User: An exposed isoleucine sits on a helix of the Arm DNA-binding domain-containing protein from Ligilactobacillus salivarius, facing a 70-residue helical minibinder.

Target: MATFRKYKTKKGMLWRYQILVGTDTVTGKRKYKTKGGFYTKKETKLAADEVEKKINNPNFLDNENITFGEVYERWIANYKLTVKESSFYIIEIQYKSKILPILGNKKINQITTIECQDLINYWYSIPLKNYKVIFNLVTRIFKYAKQLNSSK

Starting binder: SGYARGLAVLNAMMARIIRALRRGSPEQQQEIYDDAGRVLDAYERAASRAEQRRAVRRLRRRVREVLRRN

Predicted structure:
């Protein structure tokens, strides 16, 4: 989803867009792509539509370099559109507090089955009473990554 | 029941936190996610209604602090 804003410059009023493209998995901070210098909102929207199309394009997924956190950001943006607001925020808190600090920076194709089993055992041992729910949230991200690839 | 009612309160508070987070810095946002996660964990582990109420009160204080800054 893109937002559009006018801003003042020495050359007059210009337009920029801002698009959510992912989360910095080291800090958990959201990453945005911002581009300005457009003379009209229509031109700005056309440019933003191209970026959004590229982000959402199943054929653009670079499996060699994409991280778990970057796949999550694409997944959560779509999930938000399909669920009630209150259901969305509890899910986001679980990802942001339990999953992304551990897995978010890892390249998704480099996360092994052994690492996932170790993580499940860790959640069980501390314990998280709901560790099965947390692991299910992890598998949703892997499933979504596969869906993005198979749509090529 | 008391458990179900407390969980509904937590859900409502978490919705308010997330809406407020859009105005905070990335560091503030992550701190609040971490706090909310700890409160949810404490609520789920609580052995008594007193422990559940303490978890809810902790989150309420954090929500007020965040909203005052933004």
């Amino acid at each position: 989803m893109a937002t559009f804003r006018k801003y003042k410059t020495k050359k007059g009023m210009l337009w920029r867009y801002q698009i959510l493209v992912g989360t910095d998995t080291v800090t958990g901070k959201r990453k945005y792509k911002t581009k300005g210098g457009f003379y009209t909102k229509k031109e700005t929207k056309l440019a933003a539509d191209e970026v959004e199309k590229k982000i959402n394009n199943p054929n653009f997924l670079d499996n060699e370099n994409i991280t778990f956190g970057e796949v999550y950001e694409r997944w959560i943006a779509n999930y938000k559109l399909t669920v009630k607001e209150s259901s969305f925020y509890i899910i986001e808190i679980q990802y942001k507090s339990k999953i992304l600090p551990i897995l978010g920076n890892k390249k998704i194709n480099q996360i092994t089955t052994i690492e996932c089993q170790d993580l499940i055992n860790y959640w069980y041992s501390i314990p998280l009473k709901n560790y099965k729910v947390i692991f299910n949230l992890v598998t949703r991200i892997f499933k979504y990554a596969k869906q993005l690839n198979s749509s090529k | 029941s008391g458990y179900a009612r407390g969980l509904a309160v937590l859900n409502a508070m978490m919705a308010r936190i997330i809406r407020a987070l859009r105005r905070g810095s990335p560091e503030q946002q992550q701190e609040i996610y971490d706090d909310a996660g700890r409160v949810l964990d404490a609520y789920e582990r609580a052995a008594s209604r007193a422990e559940q109420r303490r978890a809810v009160r902790r989150l309420r204080r954090r929500v007020r602090e965040v909203l005052r800054r933004n």

Advisor: That is the target's Ile93. Every structure and change in binding here is computed, not measured. Each mutant is compared with the parent sequence, the best binder so far. Substituted residues are always the binder's, and the partners they touch are the target's.

User: Ala36, on the binder's second helix, rests against Ile93. Tell me what Ala36 to Val does to affinity.

Advisor: It lowers predicted affinity, and no reliable binding mode emerges. Valine's branched side chain may be too bulky here.

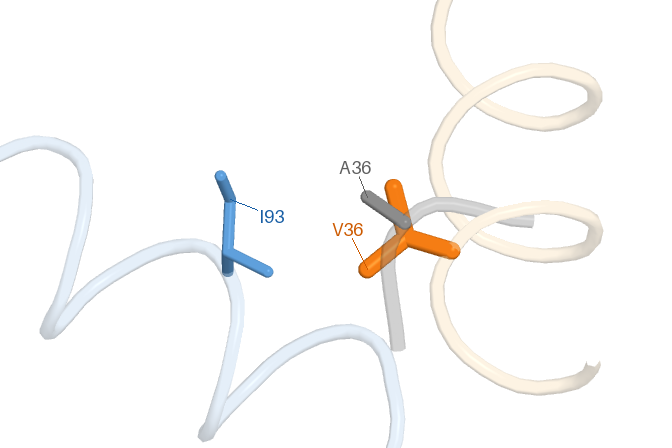
Ala36 to Val beside Ile93, with the old side chain gray, the new one orange and the target's residues blue. Throughout, dashed lines are the polar contacts of just the one model drawn; the text goes by what most predictions agree on, which may be fewer bonds.

User: Ala15, on the first helix, touches Tyr89. Does Ala15 to Leu, with Ala36 to Phe, make the binder stick better?

Advisor: No, predicted binding is worse, and the binder's placement is uncertain. Either larger side chain could crowd the target helix.

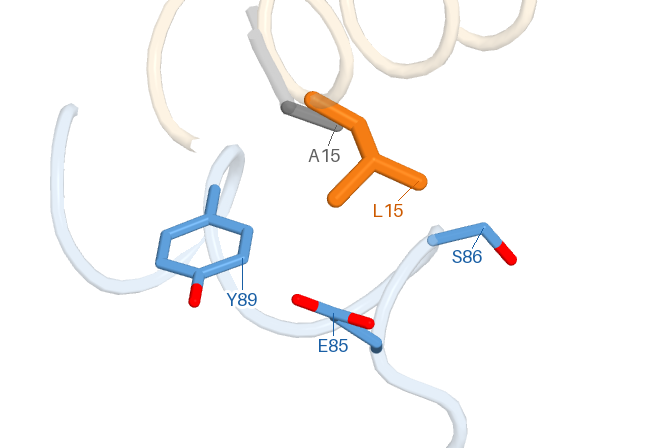
Ala15 to Leu near the target's Glu85, Ser86 and Tyr89.

User: Arg16, on the first helix, has no lasting partner. Would Arg16 to Ala be a step backward?

Advisor: Yes, modelled binding worsens, with no dependable complex. Direct contacts don't explain this.

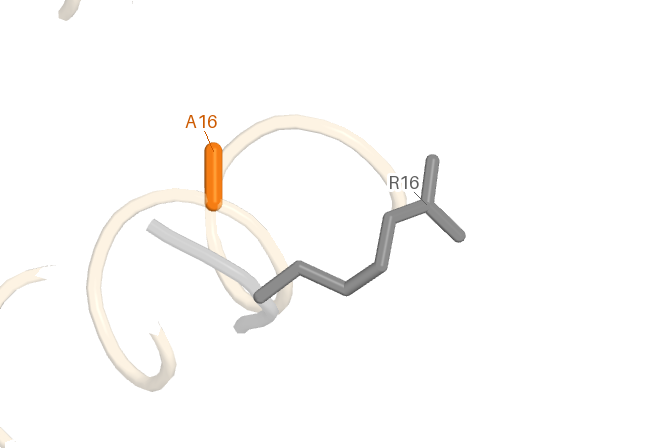
Arg16 to Ala on the parent's pose, with no target residue close enough to draw.

User: On the second helix, Tyr33 lies against Ile93 and Lys96, and Glu44 hydrogen-bonds to Asn130. Suppose Tyr33 to His and Glu44 to Ala were present. Would this be a poorer binder?

Advisor: Yes, a poorer one in the prediction, with no settled position. Histidine offers less hydrophobic surface and alanine cannot make that hydrogen bond, so either may contribute.

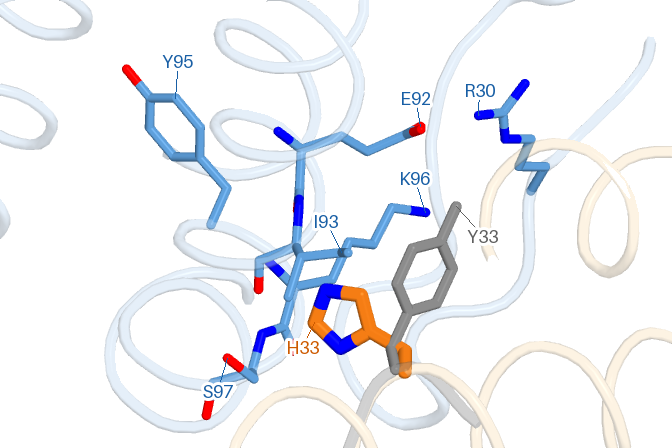
Tyr33 to His on the parent's pose, near the target's Glu92, Ile93 and Lys96.

User: Ile18, on the first helix, touches Tyr89 and Ile93, while Glu27 has no regular partner. Does binding get worse or better with Ile18 to Met and Glu27 to Asp?

Advisor: Most likely neither, by the prediction. Met18 keeps both contacts, plausibly because it is also hydrophobic, and Asp27 stays free. The binder's Arg22 gains a salt bridge to Glu92, while Met14 loses Ile93 and Gly37 loses its backbone hydrogen bond to Lys98.

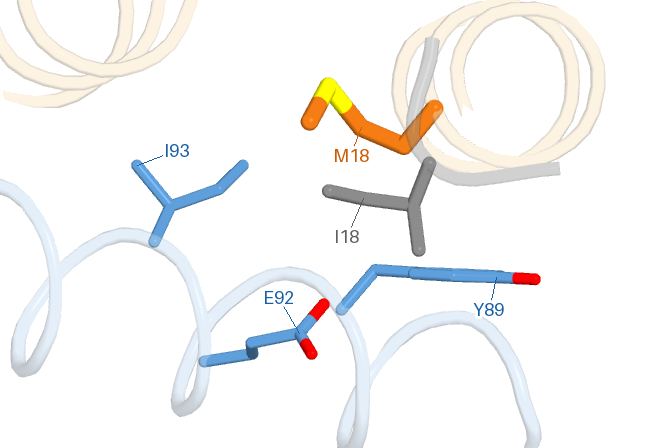
Ile18 to Met beside the target's Tyr89, Glu92 and Ile93.

User: Arg22 sits near the like-charged Lys80. If the binder carried Arg22 to His, plus Tyr33 to Trp against Ile93 and Lys96, would binding get stronger?

Advisor: No, it is predicted to weaken, leaving no trustworthy pose. Histidine should ease the repulsion, but tryptophan may fit poorly; their effects can't be separated.

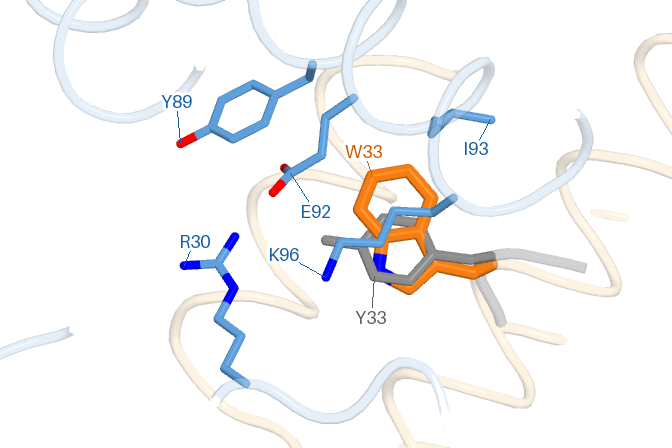
Tyr33 to Trp on the parent's pose, near the target's Tyr89, Ile93 and Lys96.

User: Asp41, on the second helix, forms a salt bridge with Lys98. What does Asp41 to Ile do to affinity?

Advisor: It lowers computed affinity, and docking becomes uncertain. Isoleucine cannot pair with lysine's positive charge, which probably explains the loss.

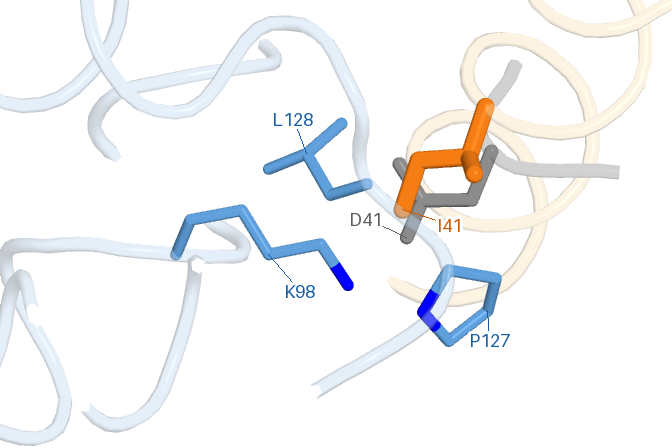
Asp41 to Ile near the target's Lys98, Pro127 and Leu128.

User: Back at Ile18, against Tyr89 and Ile93, does Ile18 to Arg help the binder stick?

Advisor: Yes, predicted binding improves greatly, and this becomes the parent sequence. Arg18 lies along Phe88 and Tyr89 and forms a salt bridge with Glu92, despite nearby Lys80. The binder's Leu10 gains Ile93 and Met14 gains Tyr89, though Gly37 loses its bond to Lys98. Arginine probably suits this spot by combining a long stem for packing with a charged tip, which methionine lacks.

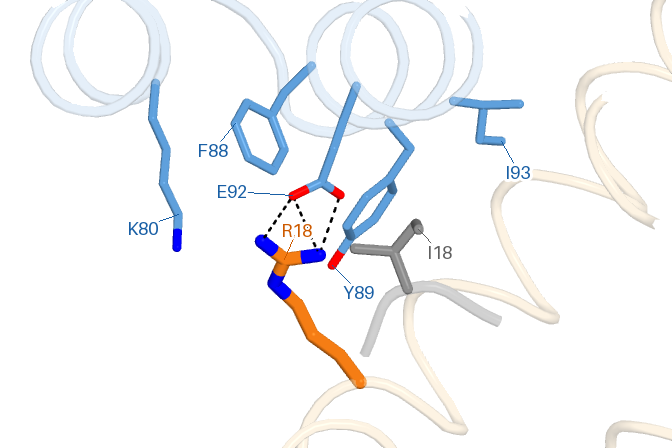
Ile18 to Arg among the target's Lys80, Phe88, Tyr89, Glu92 and Ile93.

User: Arg60, on the third helix, makes no sustained target contact. Would Arg60 to Ala set the binder back?

Advisor: Yes, predicted binding worsens sharply. Ala60 is also free of the target, while the binder's Leu10 gains Ile90 and Asn11 gains hydrogen bonds to the Glu85 and Tyr89 backbones. These contacts don't explain the drop; Arg60 might support the binder's fold.

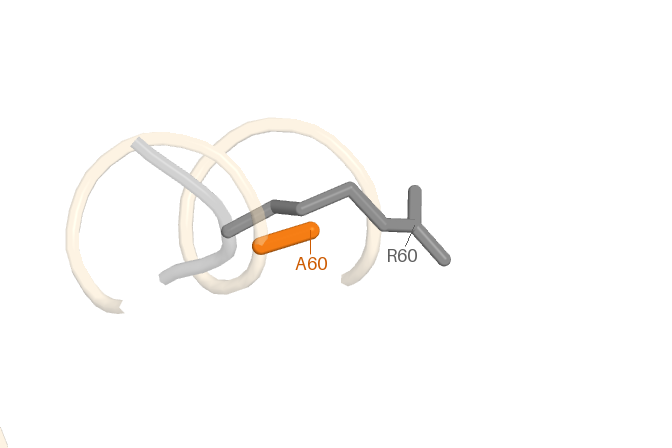
Arg60 to Ala, with no target residue close enough to draw.

User: Leu10, on the first helix, now touches Ile93. Would Leu10 to Gln make a poorer binder?

Advisor: No, one about as good in the model, so the parent stays. Gln10 hydrogen-bonds to Tyr89. The binder's Tyr3, Leu7 and Met14 gain contacts, while Asn11 loses Ser86 and Ala15 loses Tyr89. These exchanges may cancel out.

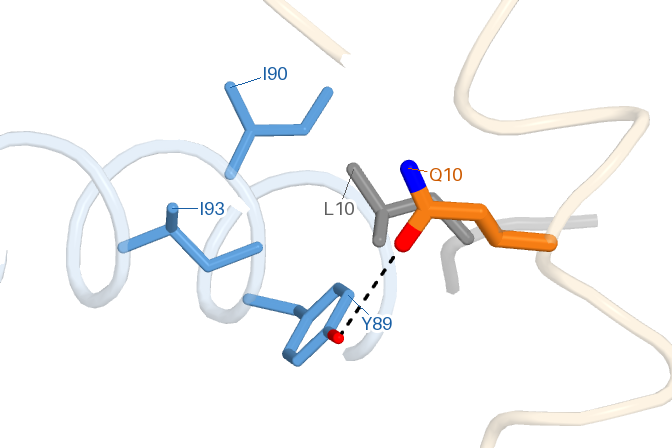
Leu10 to Gln near the target's Tyr89, Ile90 and Ile93.

User: Gln30, on the second helix, hydrogen-bonds to the Lys96 backbone, and Asp41 pairs with Lys98. Is binding worse or better with Gln30 to Glu and Asp41 to Asn?

Advisor: Most likely much worse, with no convincing complex predicted. Glutamate lacks glutamine's hydrogen-bond donor, and asparagine lacks aspartate's charge. Either loss could matter.

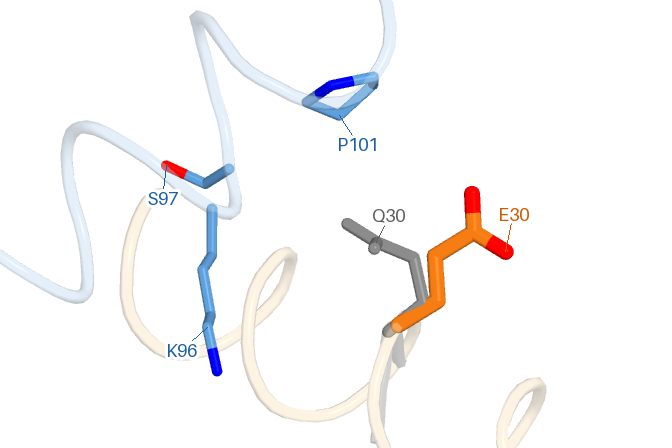
Gln30 to Glu on the parent's pose, near the target's Lys96, Ser97 and Pro101.

User: Tyr33 now touches Glu92, Ile93 and Lys96, and Ala36 still meets Ile93. Would Tyr33 to Trp with Ala36 to Ser strengthen binding?

Advisor: No, it is expected to weaken greatly, with no clear docking position. A larger ring or a polar hydroxyl could each disturb the packing around Ile93.

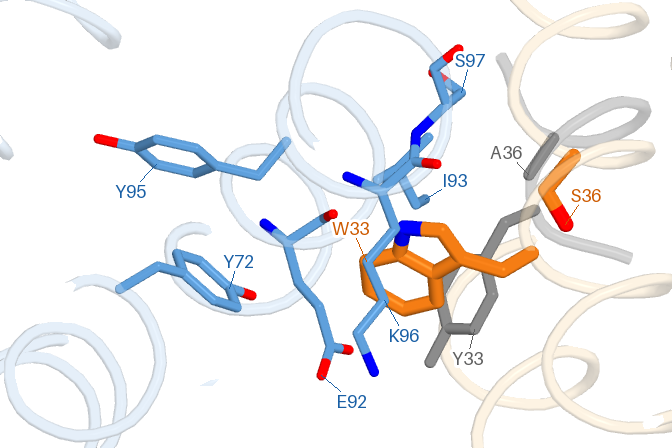
Tyr33 to Trp and Ala36 to Ser on the parent's pose, near the target's Glu92, Ile93 and Lys96.

User: Arg18 meets Phe88, Tyr89 and Glu92; Leu40, on the second helix, covers Ile90, Ile93 and Gln94. Tell me what Arg18 to Tyr with Leu40 to Glu does to affinity.

Advisor: It lowers predicted affinity steeply, and no reliable pose remains. Tyrosine forfeits the salt bridge, and glutamate brings charge to a hydrophobic patch, so both are plausible causes.

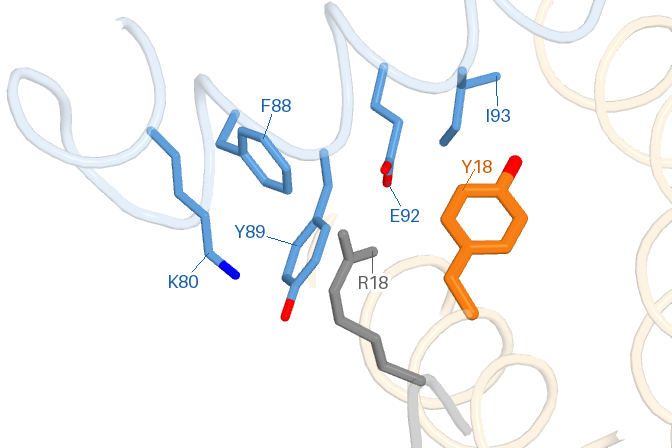
Arg18 to Tyr on the parent's pose, near the target's Phe88, Tyr89 and Glu92.

User: Asn11, on the first helix, hydrogen-bonds to the Ser86 backbone and touches Ser86, Tyr89 and Ile90. Gln28, on the second, has no steady partner. Does Asn11 to Leu with Gln28 to Glu improve binding?

Advisor: No, computed binding is worse. Leu11 touches only Ser86, and Glu28 stays free. The binder's Leu10 moves from Ile93 to Ile90, Ala15 loses Tyr89, and Leu40 loses Ile93. Thinner packing may be responsible, though neither substitution is isolated.

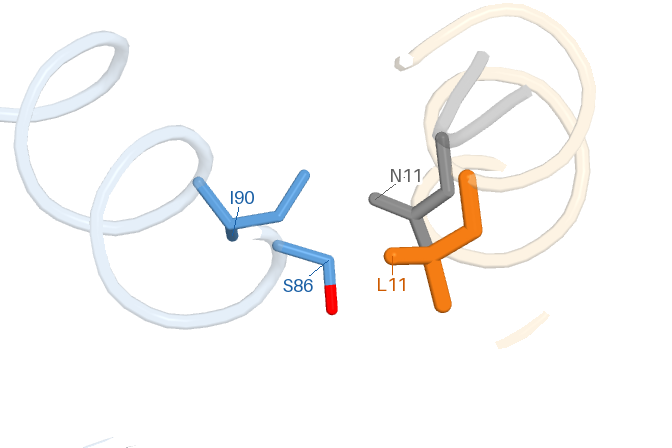
Asn11 to Leu near the target's Ser86 and Ile90, with the old binder laid onto the new pose.

User: Would Ala36 to Thr, against Ile93, be a step backward?

Advisor: Yes, a large one in the prediction, with the binder's placement unresolved. Threonine branches like valine, again suggesting little room here.

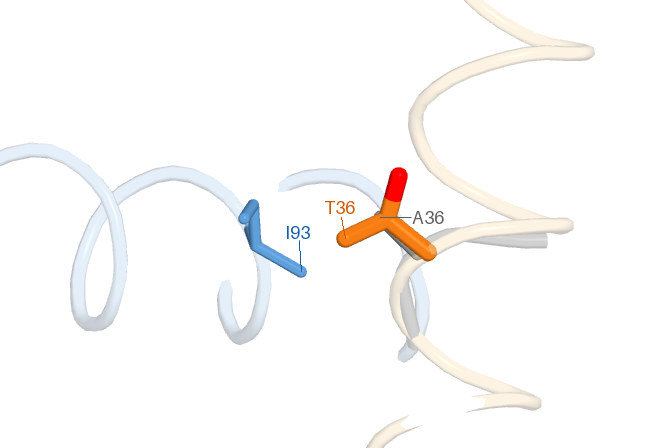
Ala36 to Thr beside the target's Ile93.

User: Leu7, on the first helix, touches Ile90. Suppose Leu7 to Thr accompanied Gln28 to Glu, where there is no steady contact. Would the binder be poorer?

Advisor: No, it is predicted to be better, and becomes the parent sequence. Thr7 still touches Ile90, and Glu28 stays free. The binder's Leu10 shifts from Ile93 to Ile90, and Asn11 loses Ser86. A smaller residue might let the helix settle differently, but the contacts don't clearly explain the gain, and neither substitution alone can be credited.

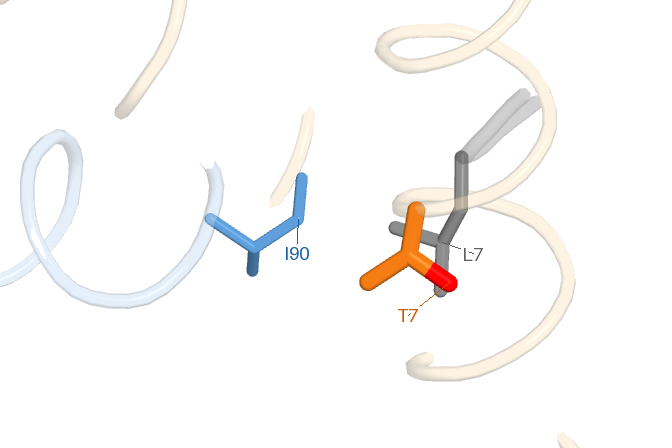
Leu7 to Thr beside the target's Ile90.

User: Which design is best overall?

Advisor: The one carrying Leu7 to Thr, Ile18 to Arg and Gln28 to Glu. Its predicted binding is far better than the starting binder's, with a confidently modelled interface, where Arg18 now pairs with Glu85 instead of Glu92.

Final binder: SGYARGTAVLNAMMARIRRALRRGSPEEQQEIYDDAGRVLDAYERAASRAEQRRAVRRLRRRVREVLRRN

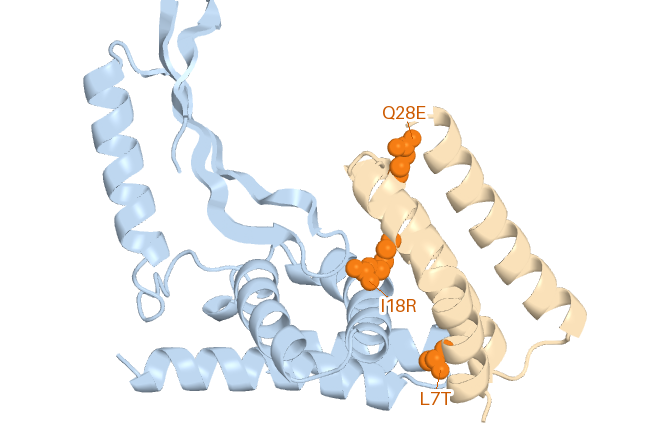
The final complex, with the target pale blue, the binder pale orange and the substituted side chains as orange spheres.

User: What does this target want from a binder?

Advisor: The predictions favor covering its hydrophobic helix face: the binder's Tyr3, Thr7 and Leu10 on Ile90, Met14 on Tyr89, and Tyr33 and small Ala36 on Ile93, with Leu40 against Gln94. Position 10 also tolerates glutamine.

Around that face, they favor a long, positive side chain at binder position 18, within reach of the target's Glu85 or Glu92, and a negative one at 41 for Lys98. The binder's Gln30 donates a hydrogen bond to the Lys96 backbone, and Glu44 touches Asn130, though the evidence for keeping these, Tyr33 and Leu40 comes only from paired substitutions.

They disfavor branched or bulky residues at binder position 36, removing the charge at 41, and trimming Arg16 or Arg60 to alanine, even though neither arginine steadily touches the target.